Target, the kasugamycin N-acetyltransferase AAC(2')-IIb from Paenibacillaceae: MQINNNLGGGATHSNEKENPETNLMSSYKLMNMHAEALFTHDDKMRLRSINEPWPGERPAPRFFLGRTMDGKTIWRYRYDVPSSVVEQLESLIKVEPAIRDIHATPKHYESYMSLLHAEQFTMGPCYHVPDTYLADASSEKTVTITKENITKWDCSGFEWLASEIEYAQPCVAIVHHEQIVSLCRSVRISCHAHEAGLETLHDFRGQGYAAHVVASWAQAVRRIGAIPLYSTFCDNFSSQRVATKANLPIYGVNFTIR

Starting binder, a 123-residue nanobody: EVQLVESGGGLVQPGGSLRLSCAASGFTFSDSIMSWVRQAPGKGLEWVATIYQSPSDIDYVDSVKGRFTISRDNAKKSLYLQMNSLRAEDTAVYYCAALKETNNWLKLTIRYRGQGTLVTVSS

Folding the sequences together gives this model.
Amino acid sequence: MQINNNLGGGATHSNEKENPETNLMSSYKLMNMHAEALFTHDDKMRLRSINEPWPGERPAPRFFLGRTMDGKTIWRYRYDVPSSVVEQLESLIKVEPAIRDIHATPKHYESYMSLLHAEQFTMGPCYHVPDTYLADASSEKTVTITKENITKWDCSGFEWLASEIEYAQPCVAIVHHEQIVSLCRSVRISCHAHEAGLETLHDFRGQGYAAHVVASWAQAVRRIGAIPLYSTFCDNFSSQRVATKANLPIYGVNFTIR
Amino acid sequence: EVQLVESGGGLVQPGGSLRLSCAASGFTFSDSIMSWVRQAPGKGLEWVATIYQSPSDIDYVDSVKGRFTISRDNAKKSLYLQMNSLRAEDTAVYYCAALKETNNWLKLTIRYRGQGTLVTVSS
């Protein structure tokens, strides 16, 4: 799948004045890279589809709101949201307060839901794997999984991996007695950033494997010149514990309405 | 033991119709996100349609929109795909799949997949 990297413009810009000397890892830049990794955009920077690395498309959410830890926002809306609704959403977004609690909904979430006639939303923390995060000497257990070598391994519990492996690269795993027990692979891919997809077999949880594969995967992503990102959702406590144990810095919280 | 058993495939002329069925057992069907995926000869898997826990919550790939209808019957633990206005490019093995979420929100992966049913569209 080709990466859809629609540069910012129009209504997707925050009301923040961009500092041209801002470092590469600002929360605003990371949140923008996050949105570009998750979604494809049309030529007016409106959302079209979920950015899958394999063939096929699913529709994007109608509304995406990214709140950064430094008090900025970015937002996107799908191409079929009426302009009158967009105008009302934007008036509320401009007065959203800074995040205080990463589990708290946006101040105006009930209004966003009402304007879109929505019954459900998804929300979750967004983390970055910084370049100072290193795998230790025990990384000799980590292997790269490819289309060419996947048949060497016992994939019990990961039977789905064969259908993704050609596209979900890089893919790094911990192997125990020739069985894959924990893996991390890229599930959203843009030219600037990759999003982690992490899985650990139930009987192998709680042993630090998840944090280890995330670190090794992040190294692989950086070697190809992209930024490794890790995002999840608020009721996924297991995934959030992985980020905490790995000391991954949070850069924001996303919020979507489908 | 988890089972997904597809049926209803066959040979059909372009413009024709088929209805695929999938009987599920061994897991809580009503809690699962369900999908039809297909594989043309020599090609990778392609997602066709997804139906969420709420039966009105449905996504289609653009190439089948307006032609295919996914549905589910939670009481019968069954998934369906009504395929109308079939085209030669719809020729594939069609798989019933139960999906799961990962850490990354909006990412769905196949948790269970059946053996598939062959649909051939040709003159």

The site mixes nonpolar target residues (Leu38, Phe39, Ile50, Trp160, Phe233) with charged ones (Arg58, Glu164, Arg185, Arg188, Glu199, Arg258). Numbering is sequential along each chain and follows no antibody scheme. All structures and mutation outcomes here are computed predictions, not measurements.

## Candidate 1: positions 103 and 106

Q: The starting design has no reliable docked pose, so the contacts of its CDR3 residues Asn103 and Leu106 are unknown. What do p.Asn103Leu and p.Leu106Phe together do to predicted affinity?

A: They reduce it. The pose remains uncertain, so contacts cannot explain why. The start stays the running best.

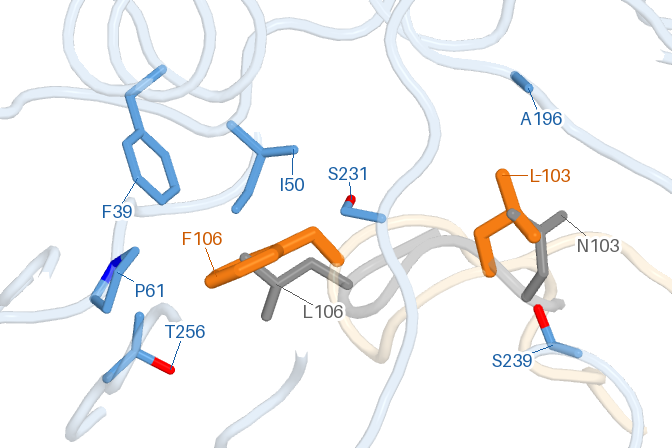
Binder mutations p.Asn103Leu and p.Leu106Phe, with old side chains gray, new ones orange, and target residues including Phe39, Ile50 and Ser231 blue. In every panel, a dashed line is a polar contact in that particular model; a bond that most other predictions lack is treated as absent in the text.

## Candidate 2: position 101

Q: Glu101, in CDR3, also has no assignable contacts. Is p.Glu101Gln predicted to give a stronger binder, a weaker binder, or no change?

A: A much stronger binder, which becomes the running best. A credible pose appears, with Gln101 against target Phe233. A neutral amide probably suits this aromatic neighbour better than a carboxylate, which is costly to remove from water.

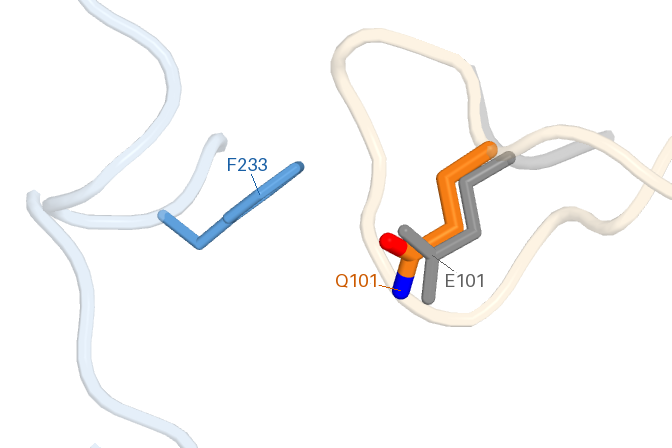
Mutation p.Glu101Gln with target Phe233.

## Candidate 3: position 52

Q: Tyr52, in CDR2, rests against target Arg258. Is modelled binding preserved, improved, or reduced following p.Tyr52Gln?

A: Reduced. Gln52 only grazes Arg258, and binder Asp59 loses its contact with target Pro59. The aromatic ring likely offers the arginine a flat surface that glutamine cannot match.

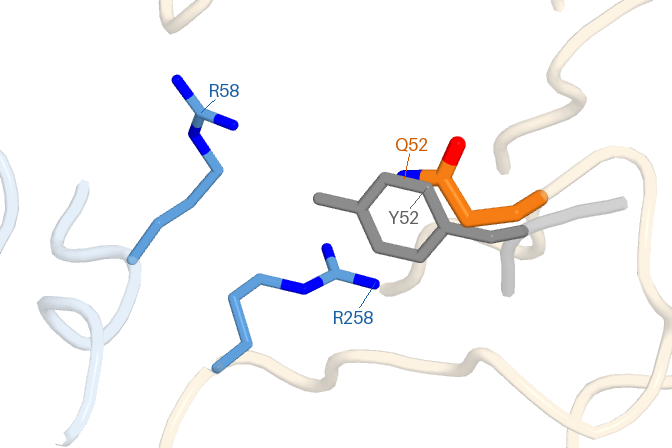
Mutation p.Tyr52Gln with target Arg58 and Arg258.

## Candidate 4: positions 108 and 109

Q: In CDR3, Leu108 lies against target Arg58 and Thr109 against target Trp160. What do p.Leu108Ile and p.Thr109Lys do to predicted affinity?

A: They reduce it sharply, and the binder no longer docks reliably. Isoleucine's branching near the backbone may fit poorly, or lysine's charge may be unwelcome here, but the two effects cannot be separated.

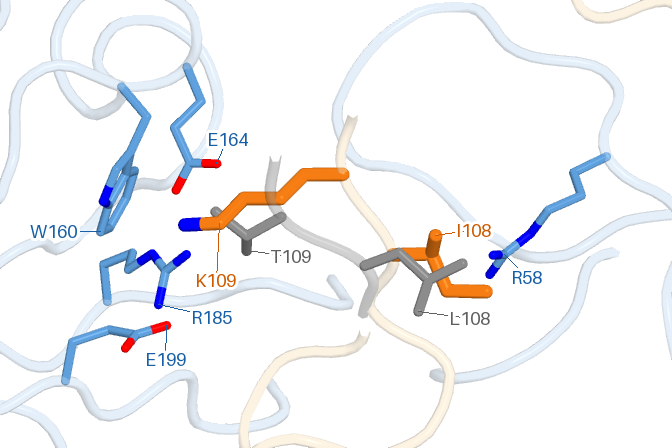
Mutations p.Leu108Ile and p.Thr109Lys with target residues including Arg58, Trp160 and Arg185.

## Candidate 5: positions 102 and 109

Q: Binder Thr102 only brushes target Arg185, Leu198, Glu199, Phe233 and Asn236, while Thr109 meets target Trp160. Do p.Thr102Asp and p.Thr109Ile give a stronger predicted binder, a weaker one, or no change?

A: A stronger one, and both mutations join the running best. Asp102 forms a salt bridge with Arg185, and Ile109 keeps the Trp160 contact. Binder Asn103 gains packing with target Leu198 but loses it with Tyr230, along with hydrogen bonds to the Ala196 and Ser231 backbones. The gain could reflect the charge pair, a more hydrophobic partner for tryptophan, or both.

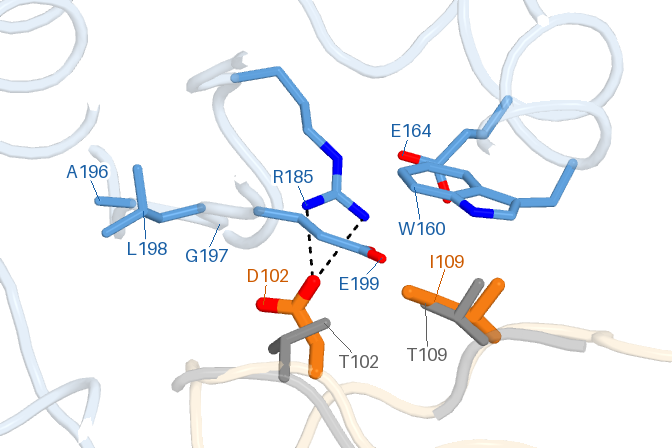
Mutations p.Thr102Asp and p.Thr109Ile with target residues including Trp160, Arg185 and Leu198.

## Candidate 6: position 103

Q: Binder Asn103 touches target Leu198 and hydrogen-bonds to its backbone and to Ser239, while its own backbone bonds to target Thr232. Is predicted binding preserved, improved, or reduced following p.Asn103Gly?

A: Reduced. Gly103 makes backbone hydrogen bonds to target Thr232 and Asn236, but the Leu198 and Ser239 contacts vanish. Neighbouring contacts shift, and binder Asp102 comes near the like charge of target Glu199. The asparagine side chain probably helps hold the loop in place.

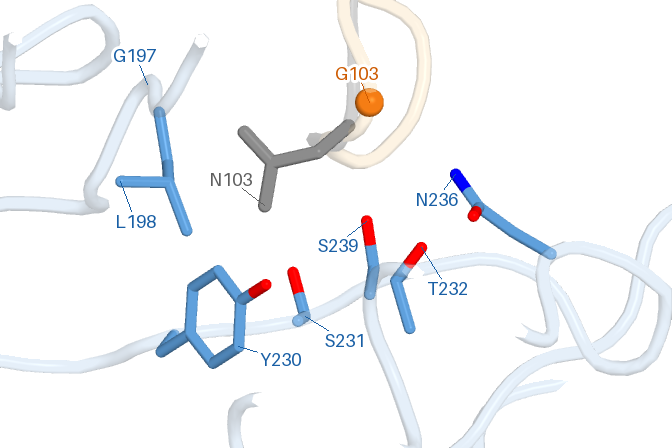
Mutation p.Asn103Gly with target residues including Leu198, Thr232, Asn236 and Ser239.

## Candidate 7: position 107

Q: Lys107, in CDR3, forms a salt bridge with target Glu164 and lies along Val187 and Arg188. What does p.Lys107Phe do to computed affinity?

A: It reduces it greatly. Phe107 keeps that packing and also reaches target Leu38 and Glu195, but the salt bridge goes, and binder Leu106 loses target Ile50. Extra packing apparently cannot replace a positive charge among these acidic residues.

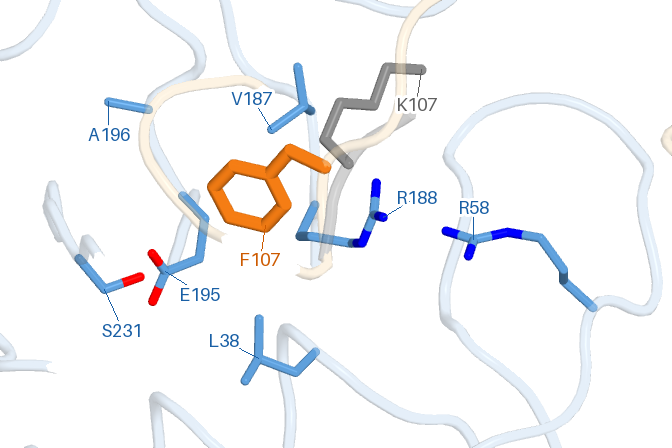
Mutation p.Lys107Phe with target residues including Leu38, Val187, Arg188 and Glu195.

## Candidate 8: position 105

Q: Trp105, in CDR3, nestles among target Leu38, Thr122, Ser231, Thr232, Phe233, Asn254 and Thr256. Where does the prediction place p.Trp105Ser: stronger binder, weaker binder, or no change?

A: Weaker binder. Ser105 retains only Phe233, and farther away, framework Asp62 loses its hydrogen bond to target Tyr79. Serine probably leaves empty much of the space that the indole ring fills.

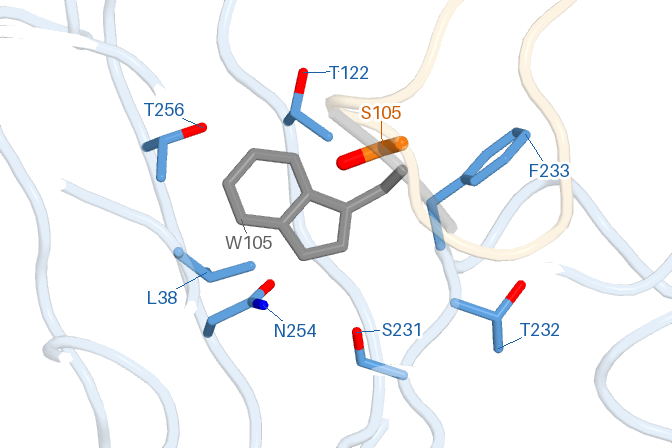
Mutation p.Trp105Ser with target residues including Leu38, Thr122, Phe233 and Asn254.

## Candidate 9: position 102

Q: Binder Asp102 pairs with target Arg185. Is modelled binding preserved, improved, or reduced following p.Asp102Lys?

A: Greatly reduced, with no dependable pose left. Placing a positive charge beside Arg185 likely turns attraction into repulsion. This supports a role for the salt bridge, though it does not show how much Asp102 contributes in candidate 5.

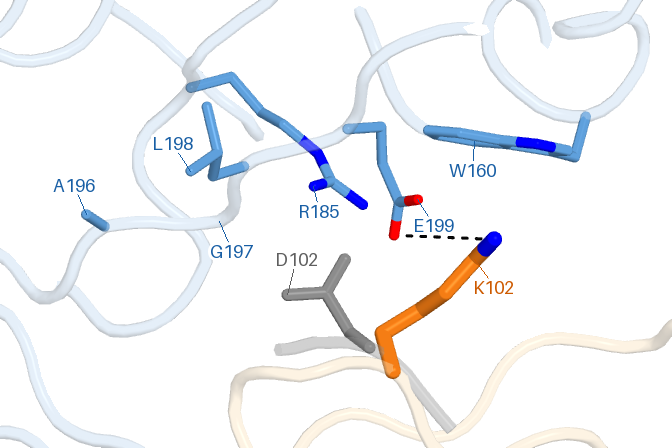
Mutation p.Asp102Lys with target residues including Trp160, Arg185 and Glu199.

## Candidate 10: position 57

Q: Asp57, in CDR2, forms a salt bridge with target Arg258. What does p.Asp57Gly do to predicted affinity?

A: It leaves it about the same, and the running best keeps Asp57. Gly57 makes no lasting contact with the target. The bridge may be dispensable because binder Tyr52 and Asp59 also engage Arg258.

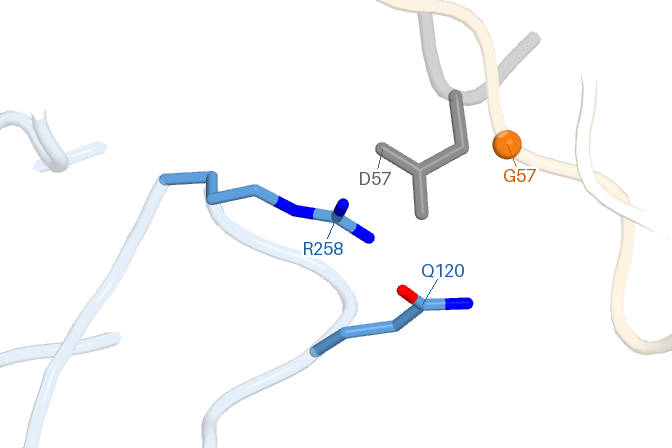
Mutation p.Asp57Gly with target Gln120 and Arg258.

## Candidate 11: position 106

Q: Binder Leu106 sits against target Leu38, Phe39 and Ile50, and its backbone hydrogen-bonds to Arg58 and Arg188. Is p.Leu106Val expected to give a stronger binder, a weaker binder, or no change?

A: A much weaker binder. Val106 keeps the backbone bonds and touches Leu38, Ile50 and Arg188, but misses Phe39, which binder Trp105 now contacts. Binder Asn104 also loses its hydrogen bond to target Ser231. Valine is probably too short to fill this hydrophobic patch.

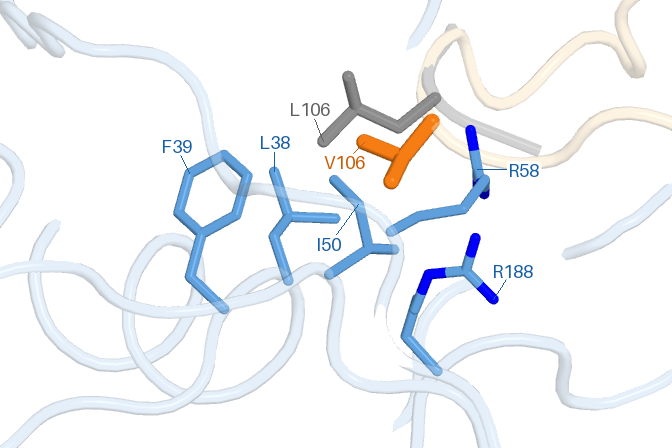
Mutation p.Leu106Val with target Leu38, Phe39, Ile50, Arg58 and Arg188.

## Candidate 12: positions 50 and 108

Q: Thr50, in CDR2, has no persistent target contact, while binder Leu108 leans on target Arg58. Is predicted binding preserved, improved, or reduced following p.Thr50Ser and p.Leu108Phe?

A: Greatly reduced. Ser50 still lacks a stable partner, Phe108 still meets Arg58, and binder Asp102 gains a hydrogen bond to the target Leu198 backbone. These contacts do not explain the drop, and neither mutation can be blamed alone.

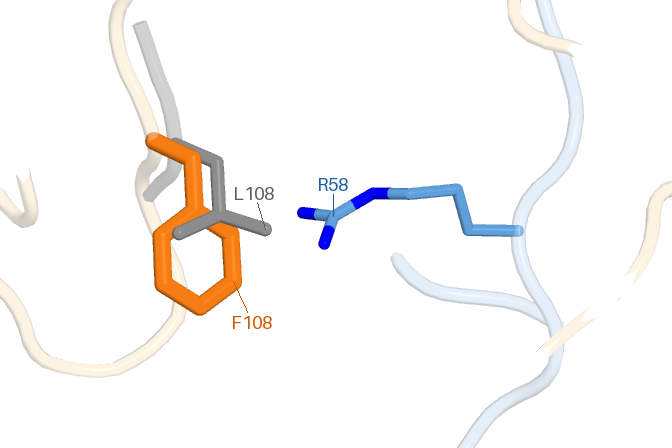
Mutation p.Leu108Phe with target Arg58.

## Candidate 13: position 104

Q: Asn104, in CDR3, touches target Val187 and hydrogen-bonds to Glu195 and Ser231. What does p.Asn104Ser do to modelled affinity?

A: It raises it, and the mutation joins the running best. Ser104 trades those contacts for a hydrogen bond to the target Ala196 backbone. The backbone of binder Trp105 gains hydrogen bonds to target Arg188 and to the Ser231 backbone. The smaller side chain may let the loop settle more snugly.

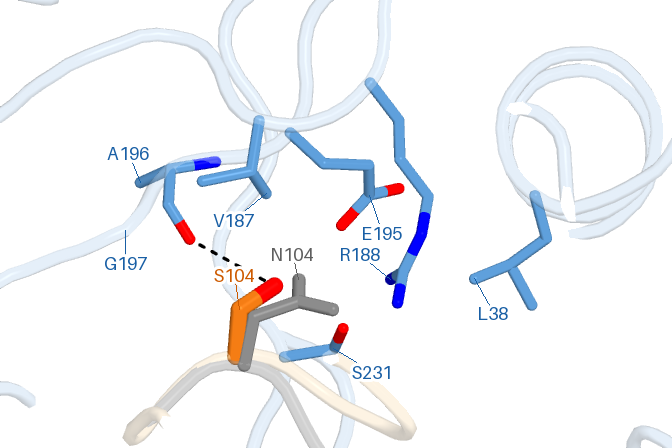
Mutation p.Asn104Ser with target residues including Arg188, Glu195, Ala196 and Ser231.

## Candidate 14: position 59

Q: Asp59, in CDR2, forms a salt bridge with target Arg258. Does p.Asp59Tyr give a stronger predicted binder, a weaker one, or no change?

A: A weaker one. Tyr59 rests against Arg258 but cannot pair with its charge. Given candidate 10, the acid at position 59 seems to matter more than that at 57, although tyrosine's bulk could also contribute.

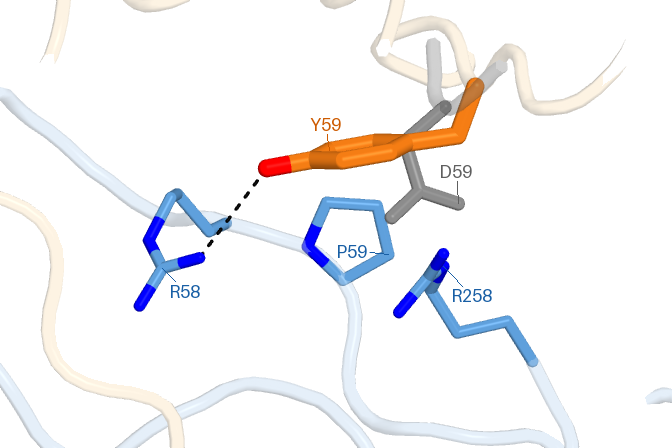
Mutation p.Asp59Tyr with target Arg58, Pro59 and Arg258.

## What the predictions favor

The overall best is candidate 13, which carries p.Glu101Gln, p.Thr102Asp, p.Asn104Ser and p.Thr109Ile. It has a confidently modelled interface and is predicted to bind far better than the start.

Its sequence: EVQLVESGGGLVQPGGSLRLSCAASGFTFSDSIMSWVRQAPGKGLEWVATIYQSPSDIDYVDSVKGRFTISRDNAKKSLYLQMNSLRAEDTAVYYCAALKQDNSWLKLIIRYRGQGTLVTVSS

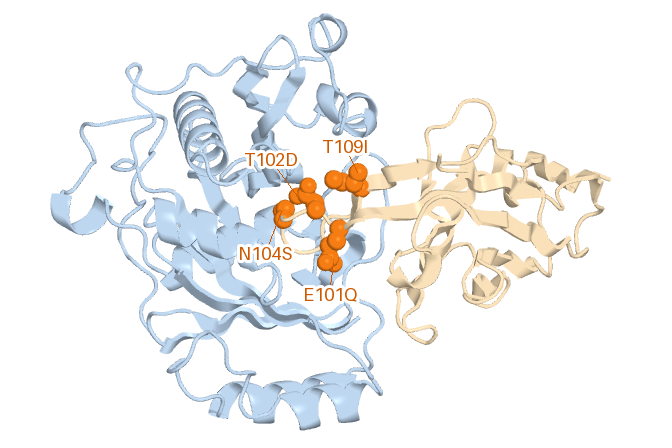
The whole complex, with the target pale blue, the binder pale orange, and side chains that differ from the start as orange spheres.

CDR3 carries most of the interface. The predictions favor neutral Gln101 beside target Phe233, bulky Trp105 in its broad pocket, and Leu106 reaching target Phe39. They favor complementary charges, with binder Asp102 facing target Arg185 and binder Lys107 facing target Glu164, and polar Asn103 and small Ser104 bonding to the target backbone. Binder Leu108 and Ile109 cover target Arg58 and Trp160, though these positions change only in paired mutations. In CDR2, aromatic Tyr52 and acidic Asp59 hold target Arg258, while Asp57 appears optional.

The predictions disfavor a negative charge at binder position 101, a positive one at 102, shrinking the side chains at 103, 105 or 106, removing the ring at 52, and exchanging the salt bridges at 59 or 107 for aromatic packing.